# Fitting a minibinder to a 3'-5' exonuclease

A phenylalanine in a loop near the target's N terminus offers a binder an aromatic ring to lean on. The rest of the site spans strands bearing hydrophobic and charged side chains, further loops and part of a helix. The target is a 3'-5' exonuclease from the Terrabacteria group, possibly one domain of it.

Target sequence: MENFGRYLNVIDVEATCWEGAPPPGQVNEIIEVGLCVVDTVTRQRVGRHRLLVRPERSEVSEFCTRLTGWTPEDVRDGLSFAEACRVLEGEH

Starting 64-residue minibinder: MFLIIAVNDNIEDLPEEAREYIKEQGYLDKSDNPDDPPEADIYYVYRYDKEKDEFILIETIELQ

Modelled complex:
Amino acid sequence: MENFGRYLNVIDVEATCWEGAPPPGQVNEIIEVGLCVVDTVTRQRVGRHRLLVRPERSEVSEFCTRLTGWTPEDVRDGLSFAEACRVLEGEH
Amino acid sequence: MFLIIAVNDNIEDLPEEAREYIKEQGYLDKSDNPDDPPEADIYYVYRYDKEKDEFILIETIELQ
Repeated sequence: MENFGRYLNVIDVEATCWEGAPPPGQVNEIIEVGLCVVDTVTRQRVGRHRLLVRPERSEVSEFCTRLTGWTPEDVRDGLSFAEACRVLEGEH
Repeated sequence: MFLIIAVNDNIEDLPEEAREYIKEQGYLDKSDNPDDPPEADIYYVYRYDKEKDEFILIETIELQ
């Protein structure tokens, strides 16, 4: 059993996506990490944070923007997934 | 300092980075039980069992 602790740090990810298969040369890549901190003693959500993540092998399609709300320009300056995880771990 | 990824669908649909992450950290599934009100949240926490090559339910958390 790992250090589960009192606080559970739940992350949701959003990714580049399309109505069908990705275009040639592209794959699903994370563009957002959303954090919700859950206090397992009180069983309530006690914090929320968001970080953008920069895709490197895919583009944010119009379909993806409709689903996620993020544009290609929004994610251009995002962190890598590894960097985002380190930031969230350090804050909580 | 424990991060866990919430999965809404099939874990195979996650981006590759996330699929690798869940084998190390486990994952969380959110309830969509049709008998509950939409705002009722139940989290099912799974961890990867290397010997069985499967994810095992280890915790259930009901949120208020």

All structures and binding outcomes here are computed predictions, with no assay behind them.

At the start, the binder's Phe2, Ile4 and Ala6 form backbone hydrogen bonds along the target strand carrying Asn9 and Ile11. Its helix rests on target Phe81, and its C-terminal tail lies against target Arg43 and Arg45. Every replacement is made in the binder, and each variant is compared with the template, the best design so far.

## Variant 1

Is binding enhanced by Asn10 to Glu with Pro38 to Phe? Yes, it is predicted to be, and this variant becomes the template.

Loop residue Pro38 has no lasting contact, whereas Phe38 settles against target Val10, Ile11, Asp12, Gly34, Leu35, Cys36 and Arg48, its backbone hydrogen-bonding to target Arg45. Position 10 stays unengaged. The ring's new packing probably outweighs the salt bridges lost by binder Lys30, Asp41 and Arg47, though neither replacement is tested alone.

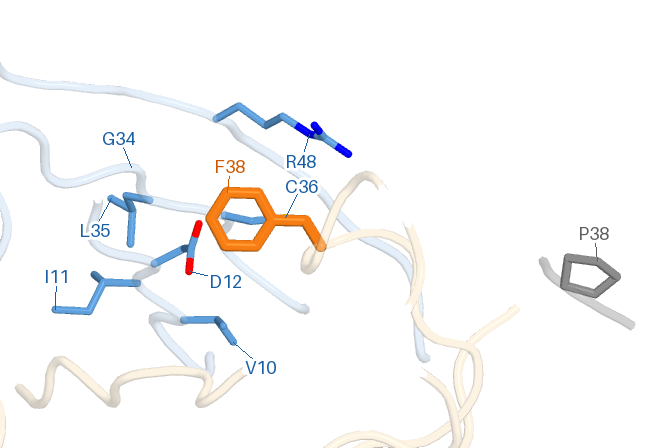
Pro38 to Phe near target Val10, Cys36 and Arg48, with the old binder overlaid on the new pose (old side chain gray, new orange, target blue). The close-ups each come from a single predicted structure, whose polar contacts are dashed; the description keeps to bonds found in a majority of the models.

## Variant 2

In what direction, if any, would Asn8 to Gln with Leu63 to Tyr move binding? Downward, by prediction, so the template stands.

In the binder's loops, Gln8 hydrogen-bonds to target Asp12, which Asn8 only grazes, and Tyr63 adds target Val38 to leucine's contact with Arg43. Binder Ile4, however, leaves target Val10. New local contacts need not improve the whole interface.

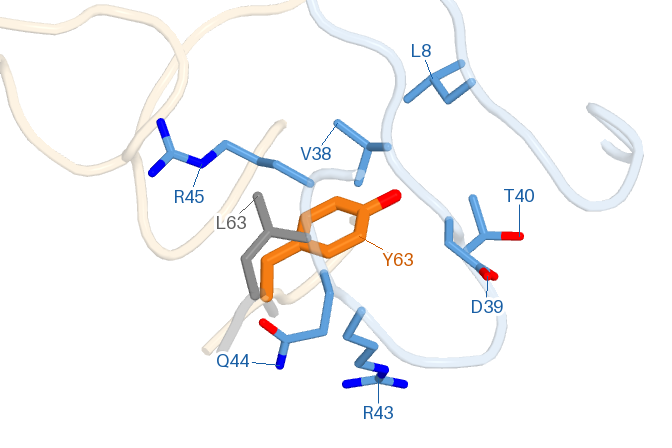
Leu63 to Tyr beside target Val38, Arg43 and Arg45.

## Variant 3

Would one anticipate weaker binding from Pro37 to Arg with Gln64 to Asn? Yes, weaker binding is predicted, and neither is kept.

Arg37 gives up proline's packing on target Asp12 and only brushes target Arg45, a like charge. At the tail, Asn64 retains the backbone pairing with target Arg43. Elsewhere, binder Leu3 loses the target helix at Cys85, Leu88 and Glu89, which may contribute to the decline.

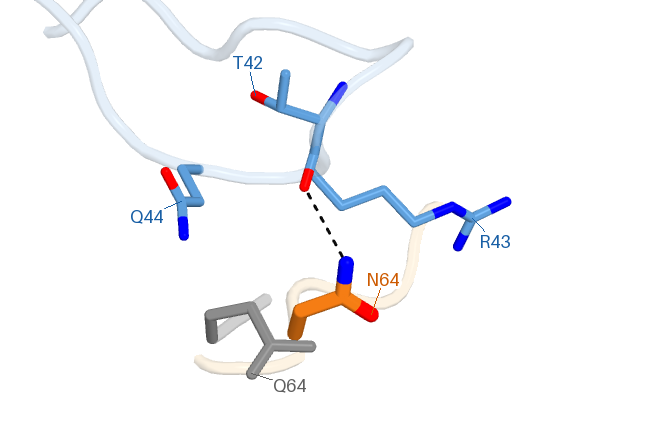
Gln64 to Asn beside target Thr42, Arg43 and Gln44.

## Variant 4

If Leu28 to Phe and Leu63 to Lys were adopted, would they be worth keeping? No, predicted binding declines sharply.

In the template, strand residue Leu28 touches target Val10, and Leu63 lies on target Arg43. The variant cannot be placed reliably, so crowding by the ring and repulsion between lysine and arginine remain guesses.

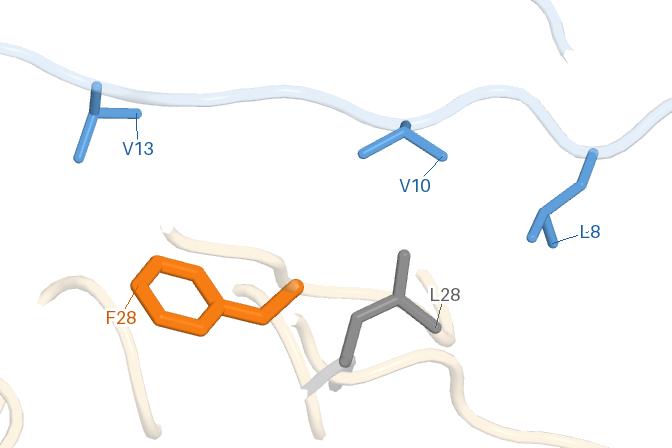
Leu28 to Phe, overlaid on the template's pose, near target Leu8, Val10 and Val13.

## Variant 5

Could you say whether the binder attaches better after Tyr21 to Glu and Asp36 to Leu? No, it is predicted to attach far less well, and both are dropped.

The template's helix sets Tyr21 against target Phe81, while its loop residue Asp36 forms a salt bridge with target Arg48. The replacements remove the ring and the charge behind those pairings, but no dependable model shows which matters more.

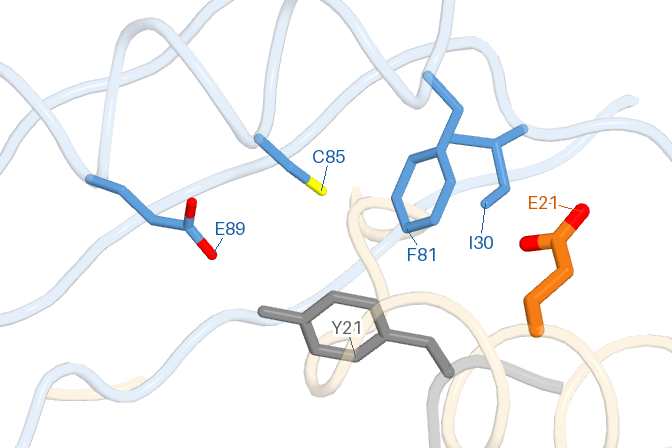
Tyr21 to Glu, overlaid on the template's pose, near target Phe81, Cys85 and Glu89.

## Variant 6

Does Glu17 to Tyr with Phe38 to Met help or hurt? It hurts predicted binding, leaving the template unchanged.

On the binder's helix, Tyr17 keeps target Phe81 and also reaches Glu29 and the backbone of Ile30. Met38, though, lacks phenylalanine's packing on target Val10, Ile11 and Arg48. A flexible chain may cover this patch less well than a ring.

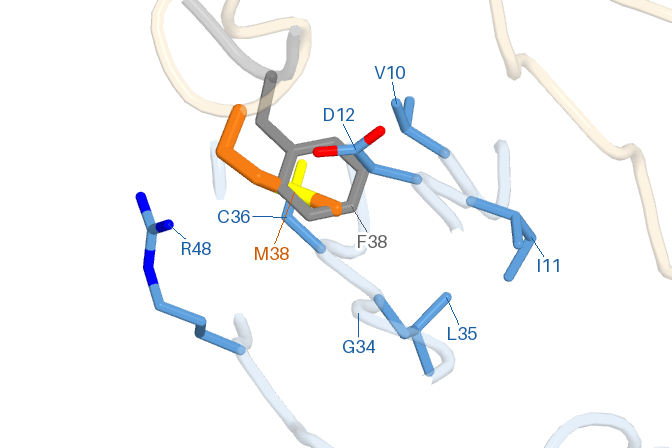
Phe38 to Met among target Val10, Ile11, Cys36 and Arg48.

## Variant 7

Is binding enhanced by Met1 to Glu with Val45 to Lys? No, computed binding is diminished, and the variant is set aside.

Binder Met1 touches target His92, whereas Glu1 finds no stable partner. On the binder's second strand, Val45 rests on target Phe4, which Lys45 only skims. Binder Ile4 also loses its backbone bond to target Asn9. Charges seem poor substitutes for these nonpolar side chains.

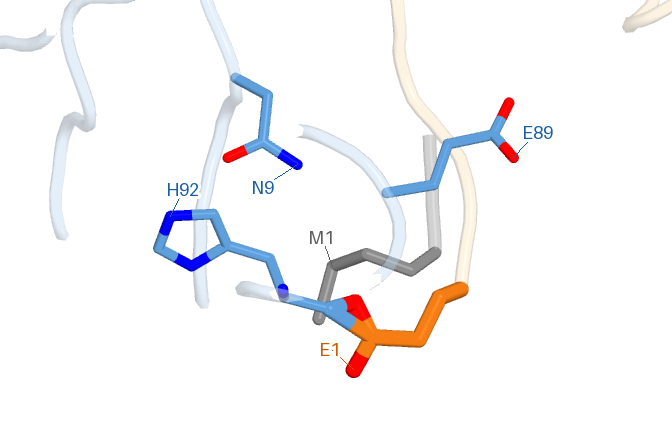
Met1 to Glu near target Asn9, Glu89 and His92.

## Variant 8

Which way, if any, would Ile61 to Lys with Leu63 to Gln move binding? Steeply downward in the prediction, so the template stays.

Ile61, on the binder's third strand, lies against target Phe4, and Leu63 against target Arg43. Polar replacements plausibly spoil that packing, although the variant's placement is too uncertain to tell.

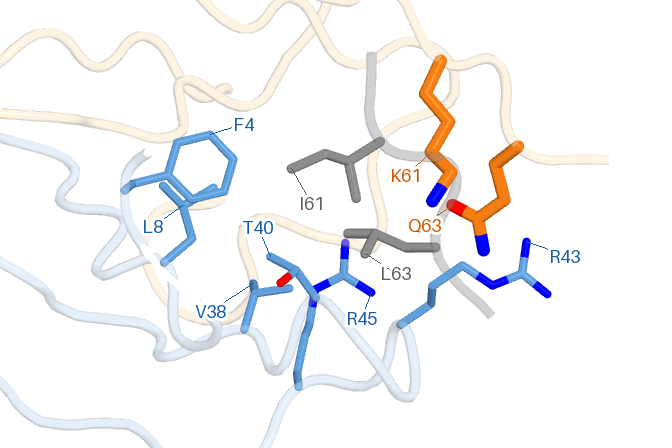
Ile61 to Lys and Leu63 to Gln, overlaid on the template's pose, near target Phe4, Leu8 and Arg43.

## Variant 9

Would one expect Ala18 to Ser with Glu39 to Asp to bind less well than the template? Yes, much weaker binding is expected, and neither is retained.

Helix residue Ala18 just reaches target Ile30, and loop residue Glu39 forms a salt bridge with target Arg48. Serine brings a hydroxyl toward a nonpolar neighbor, and aspartate shortens the acid's reach. Without a trustworthy pose, so large an effect from such modest changes remains unexplained.

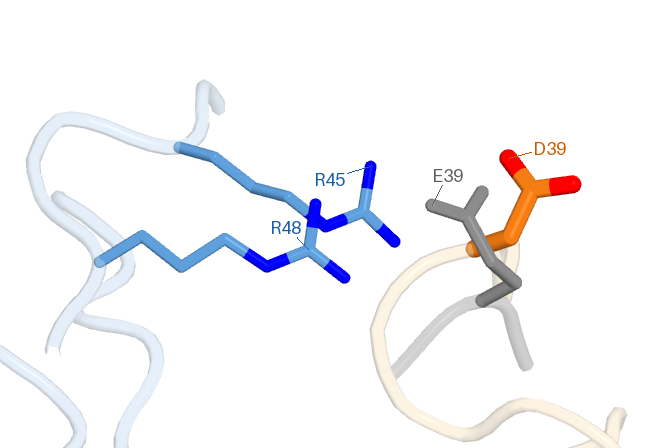
Glu39 to Asp near target Arg45 and Arg48.

## Variant 10

Would Pro37 to Leu and Glu59 to Ala be worth keeping? No, modelled binding declines with them.

Leu37 extends proline's contact with target Asp12 to Val10, Ile11 and Cys36, while strand position 59 still touches target Phe4. Yet binder Phe38 loses target Val10, and binder Leu3 loses target Cys85 and Leu88. The new leucine may compete with the neighboring ring for the same surface.

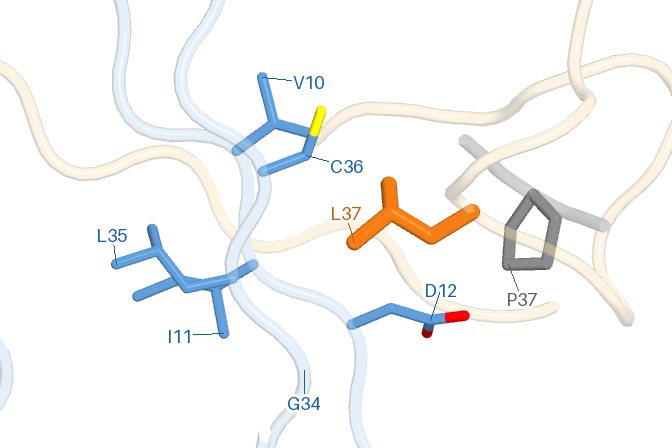
Pro37 to Leu against target Val10, Ile11, Asp12 and Cys36.

## Variant 11

Can you tell whether the binder attaches better after Ala18 to Val and Asp29 to Val? Yes, it is predicted to attach better, and both enter the template.

Where alanine hardly reaches target Ile30, Val18 nestles against both Ile30 and Phe81. On the binder's first strand, the unengaged Asp29 becomes a valine that grazes target Val10. Binder Met1 also gains a backbone bond to target Glu89. Both valines face hydrophobic surface, so either could contribute.

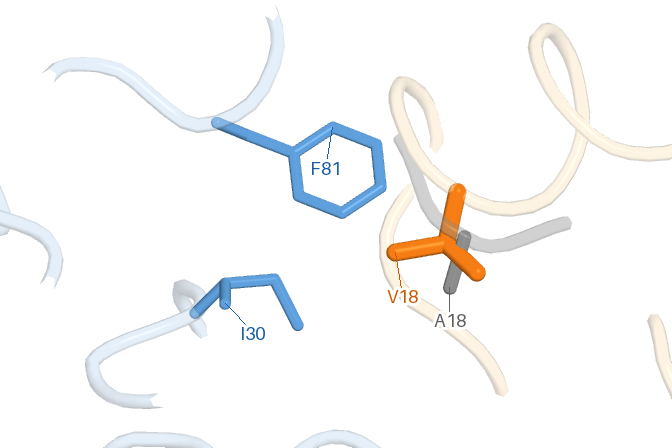
Ala18 to Val beside target Ile30 and Phe81.

## Variant 12

Does Pro37 to Lys with Glu59 to Lys help or hurt? It helps predicted binding, and the pair is carried forward.

Lys37 keeps proline's packing on target Asp12 and adds a salt bridge to it. Lys59 lets go of target Phe4, but binder Arg47 and Ile58 now engage target Glu2. A less negative binder may suit these acidic residues.

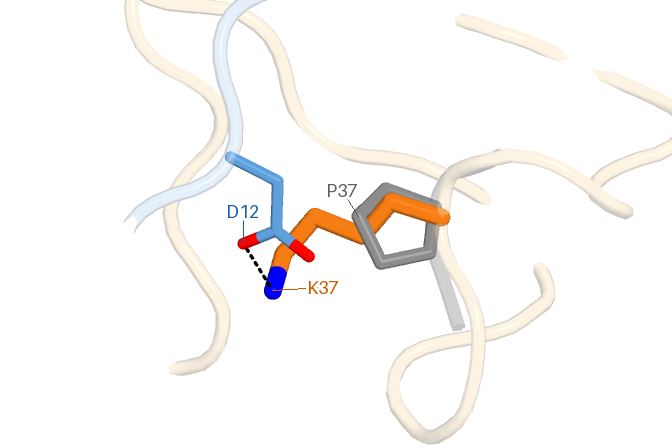
Pro37 to Lys beside target Asp12.

## Variant 13

Is binding enhanced by Phe2 to Leu with Asp36 to Asn? No, it is predicted to be greatly diminished, so the template holds.

Binder Phe2 lies against target Asn3 and Phe4, with a backbone hydrogen bond to Asn9. Leu2 makes only glancing contacts, and its neighbor Met1 loses the backbone bond to target Glu89. The ring may brace the binder's N terminus. Position 36 has no lasting contact before or after, though an indirect effect is possible.

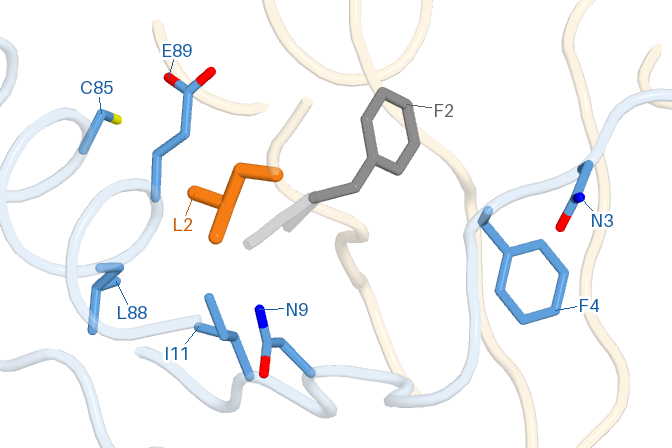
Phe2 to Leu near target Asn3, Phe4, Asn9 and Glu89.

## Variant 14

In what direction would Glu17 to Met with Glu62 to Lys move binding? Far downward, as computed, and both are discarded.

Met17 adds target Ile30 to glutamate's contact with Phe81, and strand position 62 remains at the fringe of target Arg43. These local changes do not explain the drop. Farther off, binder Met1 loses target Leu35 and its backbone bond to Glu89.

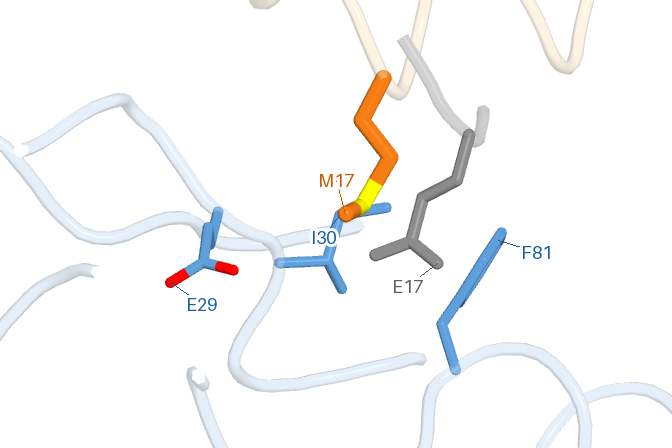
Glu17 to Met near target Glu29, Ile30 and Phe81.

## Variant 15

Would one anticipate weaker binding from Lys37 to Arg with Tyr43 to Met? Yes, far weaker binding is predicted, and the template remains.

Arg37 preserves the salt bridge to target Asp12 but not lysine's packing. On the binder's second strand, Tyr43 covers target Leu8, Val10 and Val38 and hydrogen-bonds to Arg45, while Met43 retains only Val38. Losing both ring and hydroxyl is a plausible cost, though the arginine may share the blame.

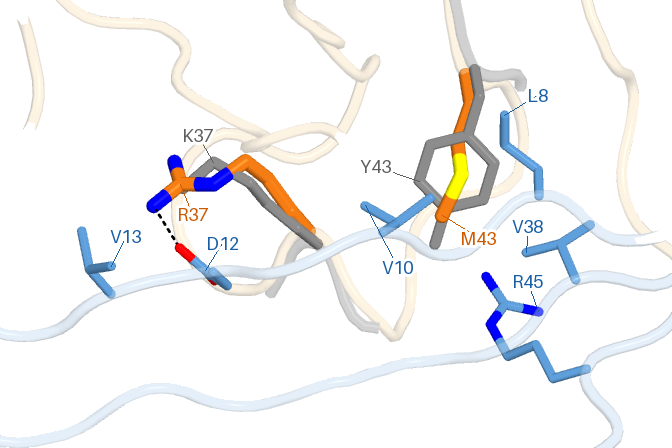
Tyr43 to Met and Lys37 to Arg near target Leu8, Val10, Asp12, Val38 and Arg45.

## Variant 16

If Phe38 to Trp and Leu63 to Ala were adopted, would they be worth keeping? Yes, predicted binding improves, and this becomes the template.

Trp38 keeps target Cys36 and Arg48, trading phenylalanine's other packing for Arg45 and Gly47. A broad indole may suit these arginine side chains. Binder Val29 and Lys37 now cover target Val10, and binder Asp36 replaces Glu39 in the salt bridge to target Arg48. Ala63 surrenders most of leucine's contact with target Arg43 and Arg45, and its own effect is unknown.

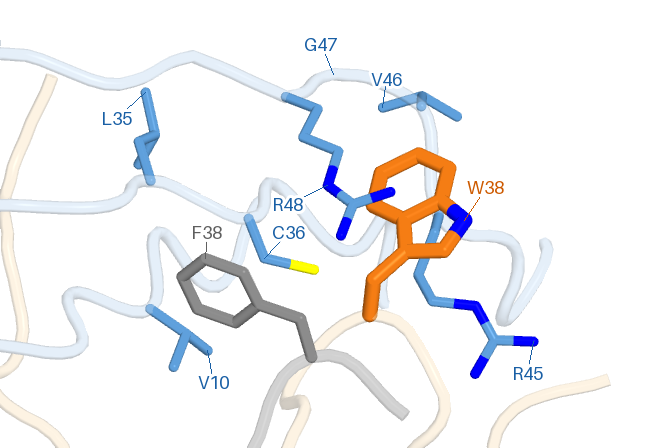
Phe38 to Trp beside target Cys36, Arg45, Gly47 and Arg48.

## Variant 17

Could you say whether Leu3 to Ile with Ala40 to Glu makes the binder attach better? No, it is modelled to attach much less well, so neither stays.

Binder Leu3 fits between target Ile11 and the helix residues Cys85, Leu88 and Glu89. Ile3 loses all of these, and the binder shifts position. Loop residue Glu40 keeps alanine's backbone bond to target Arg45. Isoleucine branches nearer the backbone than leucine, which may spoil the fit.

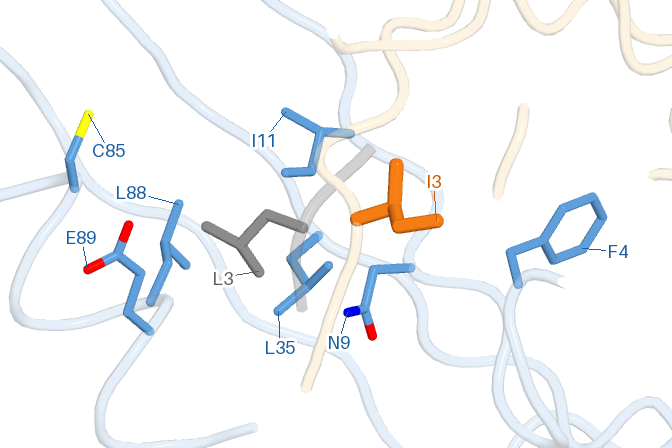
Leu3 to Ile near target Ile11, Cys85, Leu88 and Glu89.

## Variant 18

Does Ile4 to Val with Ala63 to Leu help or hurt? It hurts computed binding, and the template is kept.

Val4 preserves the backbone pairing with target Asn9 and Ile11, but its side chain meets target Leu8 instead of Phe4. Leu63 regains packing on target Arg43 and Arg45, while binder Asp36 loses its salt bridge to target Arg48. The restored tail contact apparently does not offset the losses.

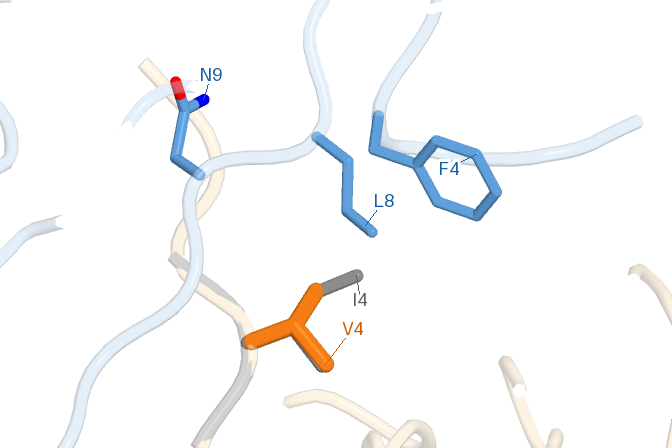
Ile4 to Val beside target Phe4, Leu8 and Asn9.

## Variant 19

Is binding enhanced by Met1 to Lys with Ile61 to Arg? No, predicted binding is severely diminished, and neither is adopted.

In the template, Met1 lies against target Asn9, Leu35 and Glu89, and Ile61 against target Leu8 and Thr40. Placing charges on these partly nonpolar surfaces is probably costly, but the variant yields no reliable pose to confirm it.

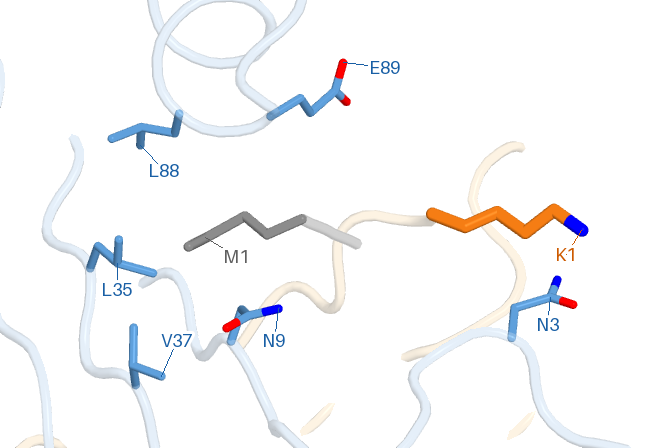
Met1 to Lys, overlaid on the template's pose, near target Asn9, Leu35 and Glu89.

## The resulting design

The best design is variant 16, predicted to bind far better than the start, with a confidently modelled interface. It carries Asn10 to Glu, Ala18 to Val, Asp29 to Val, Pro37 to Lys, Pro38 to Trp, Glu59 to Lys and Leu63 to Ala.

Final sequence: MFLIIAVNDEIEDLPEEVREYIKEQGYLVKSDNPDDKWEADIYYVYRYDKEKDEFILIKTIEAQ

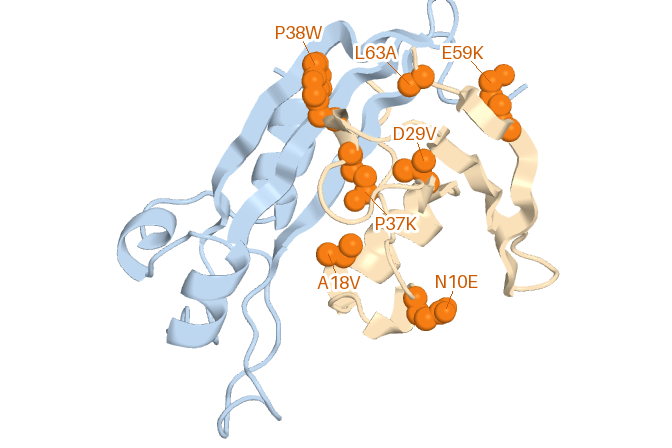
The final complex, with the target pale blue, the binder pale orange and side chains that differ from the start as orange spheres.

## What this target wants

Because replacements come in pairs, preferences at single positions are inferences. The predictions favor a hydrophobic binder N terminus, Met1 through Ile4, that pairs its backbone with the target strand at Asn9 and Ile11 and sets Leu3 against the target helix. On the binder's helix, they favor Val18 and Tyr21 against target Phe81.

In the binder's central loop, they favor lysine at 37 facing target Asp12, an aromatic ring at 38 over target Cys36, and acids at 36 and 39 near target Arg48. On the binder's strands, they favor Tyr43 and nonpolar residues at 29, 45 and 61 to cover target Phe4, Leu8 and Val10. A small residue suffices at binder position 63.

The predictions disfavor variants with charges at binder positions 1, 45 or 61, arginine at 37, or loss of the rings at 2, 21, 38 or 43. Even conservative swaps in the N-terminal segment accompany weaker predicted binding, so a new contact should always be weighed against what loosens elsewhere.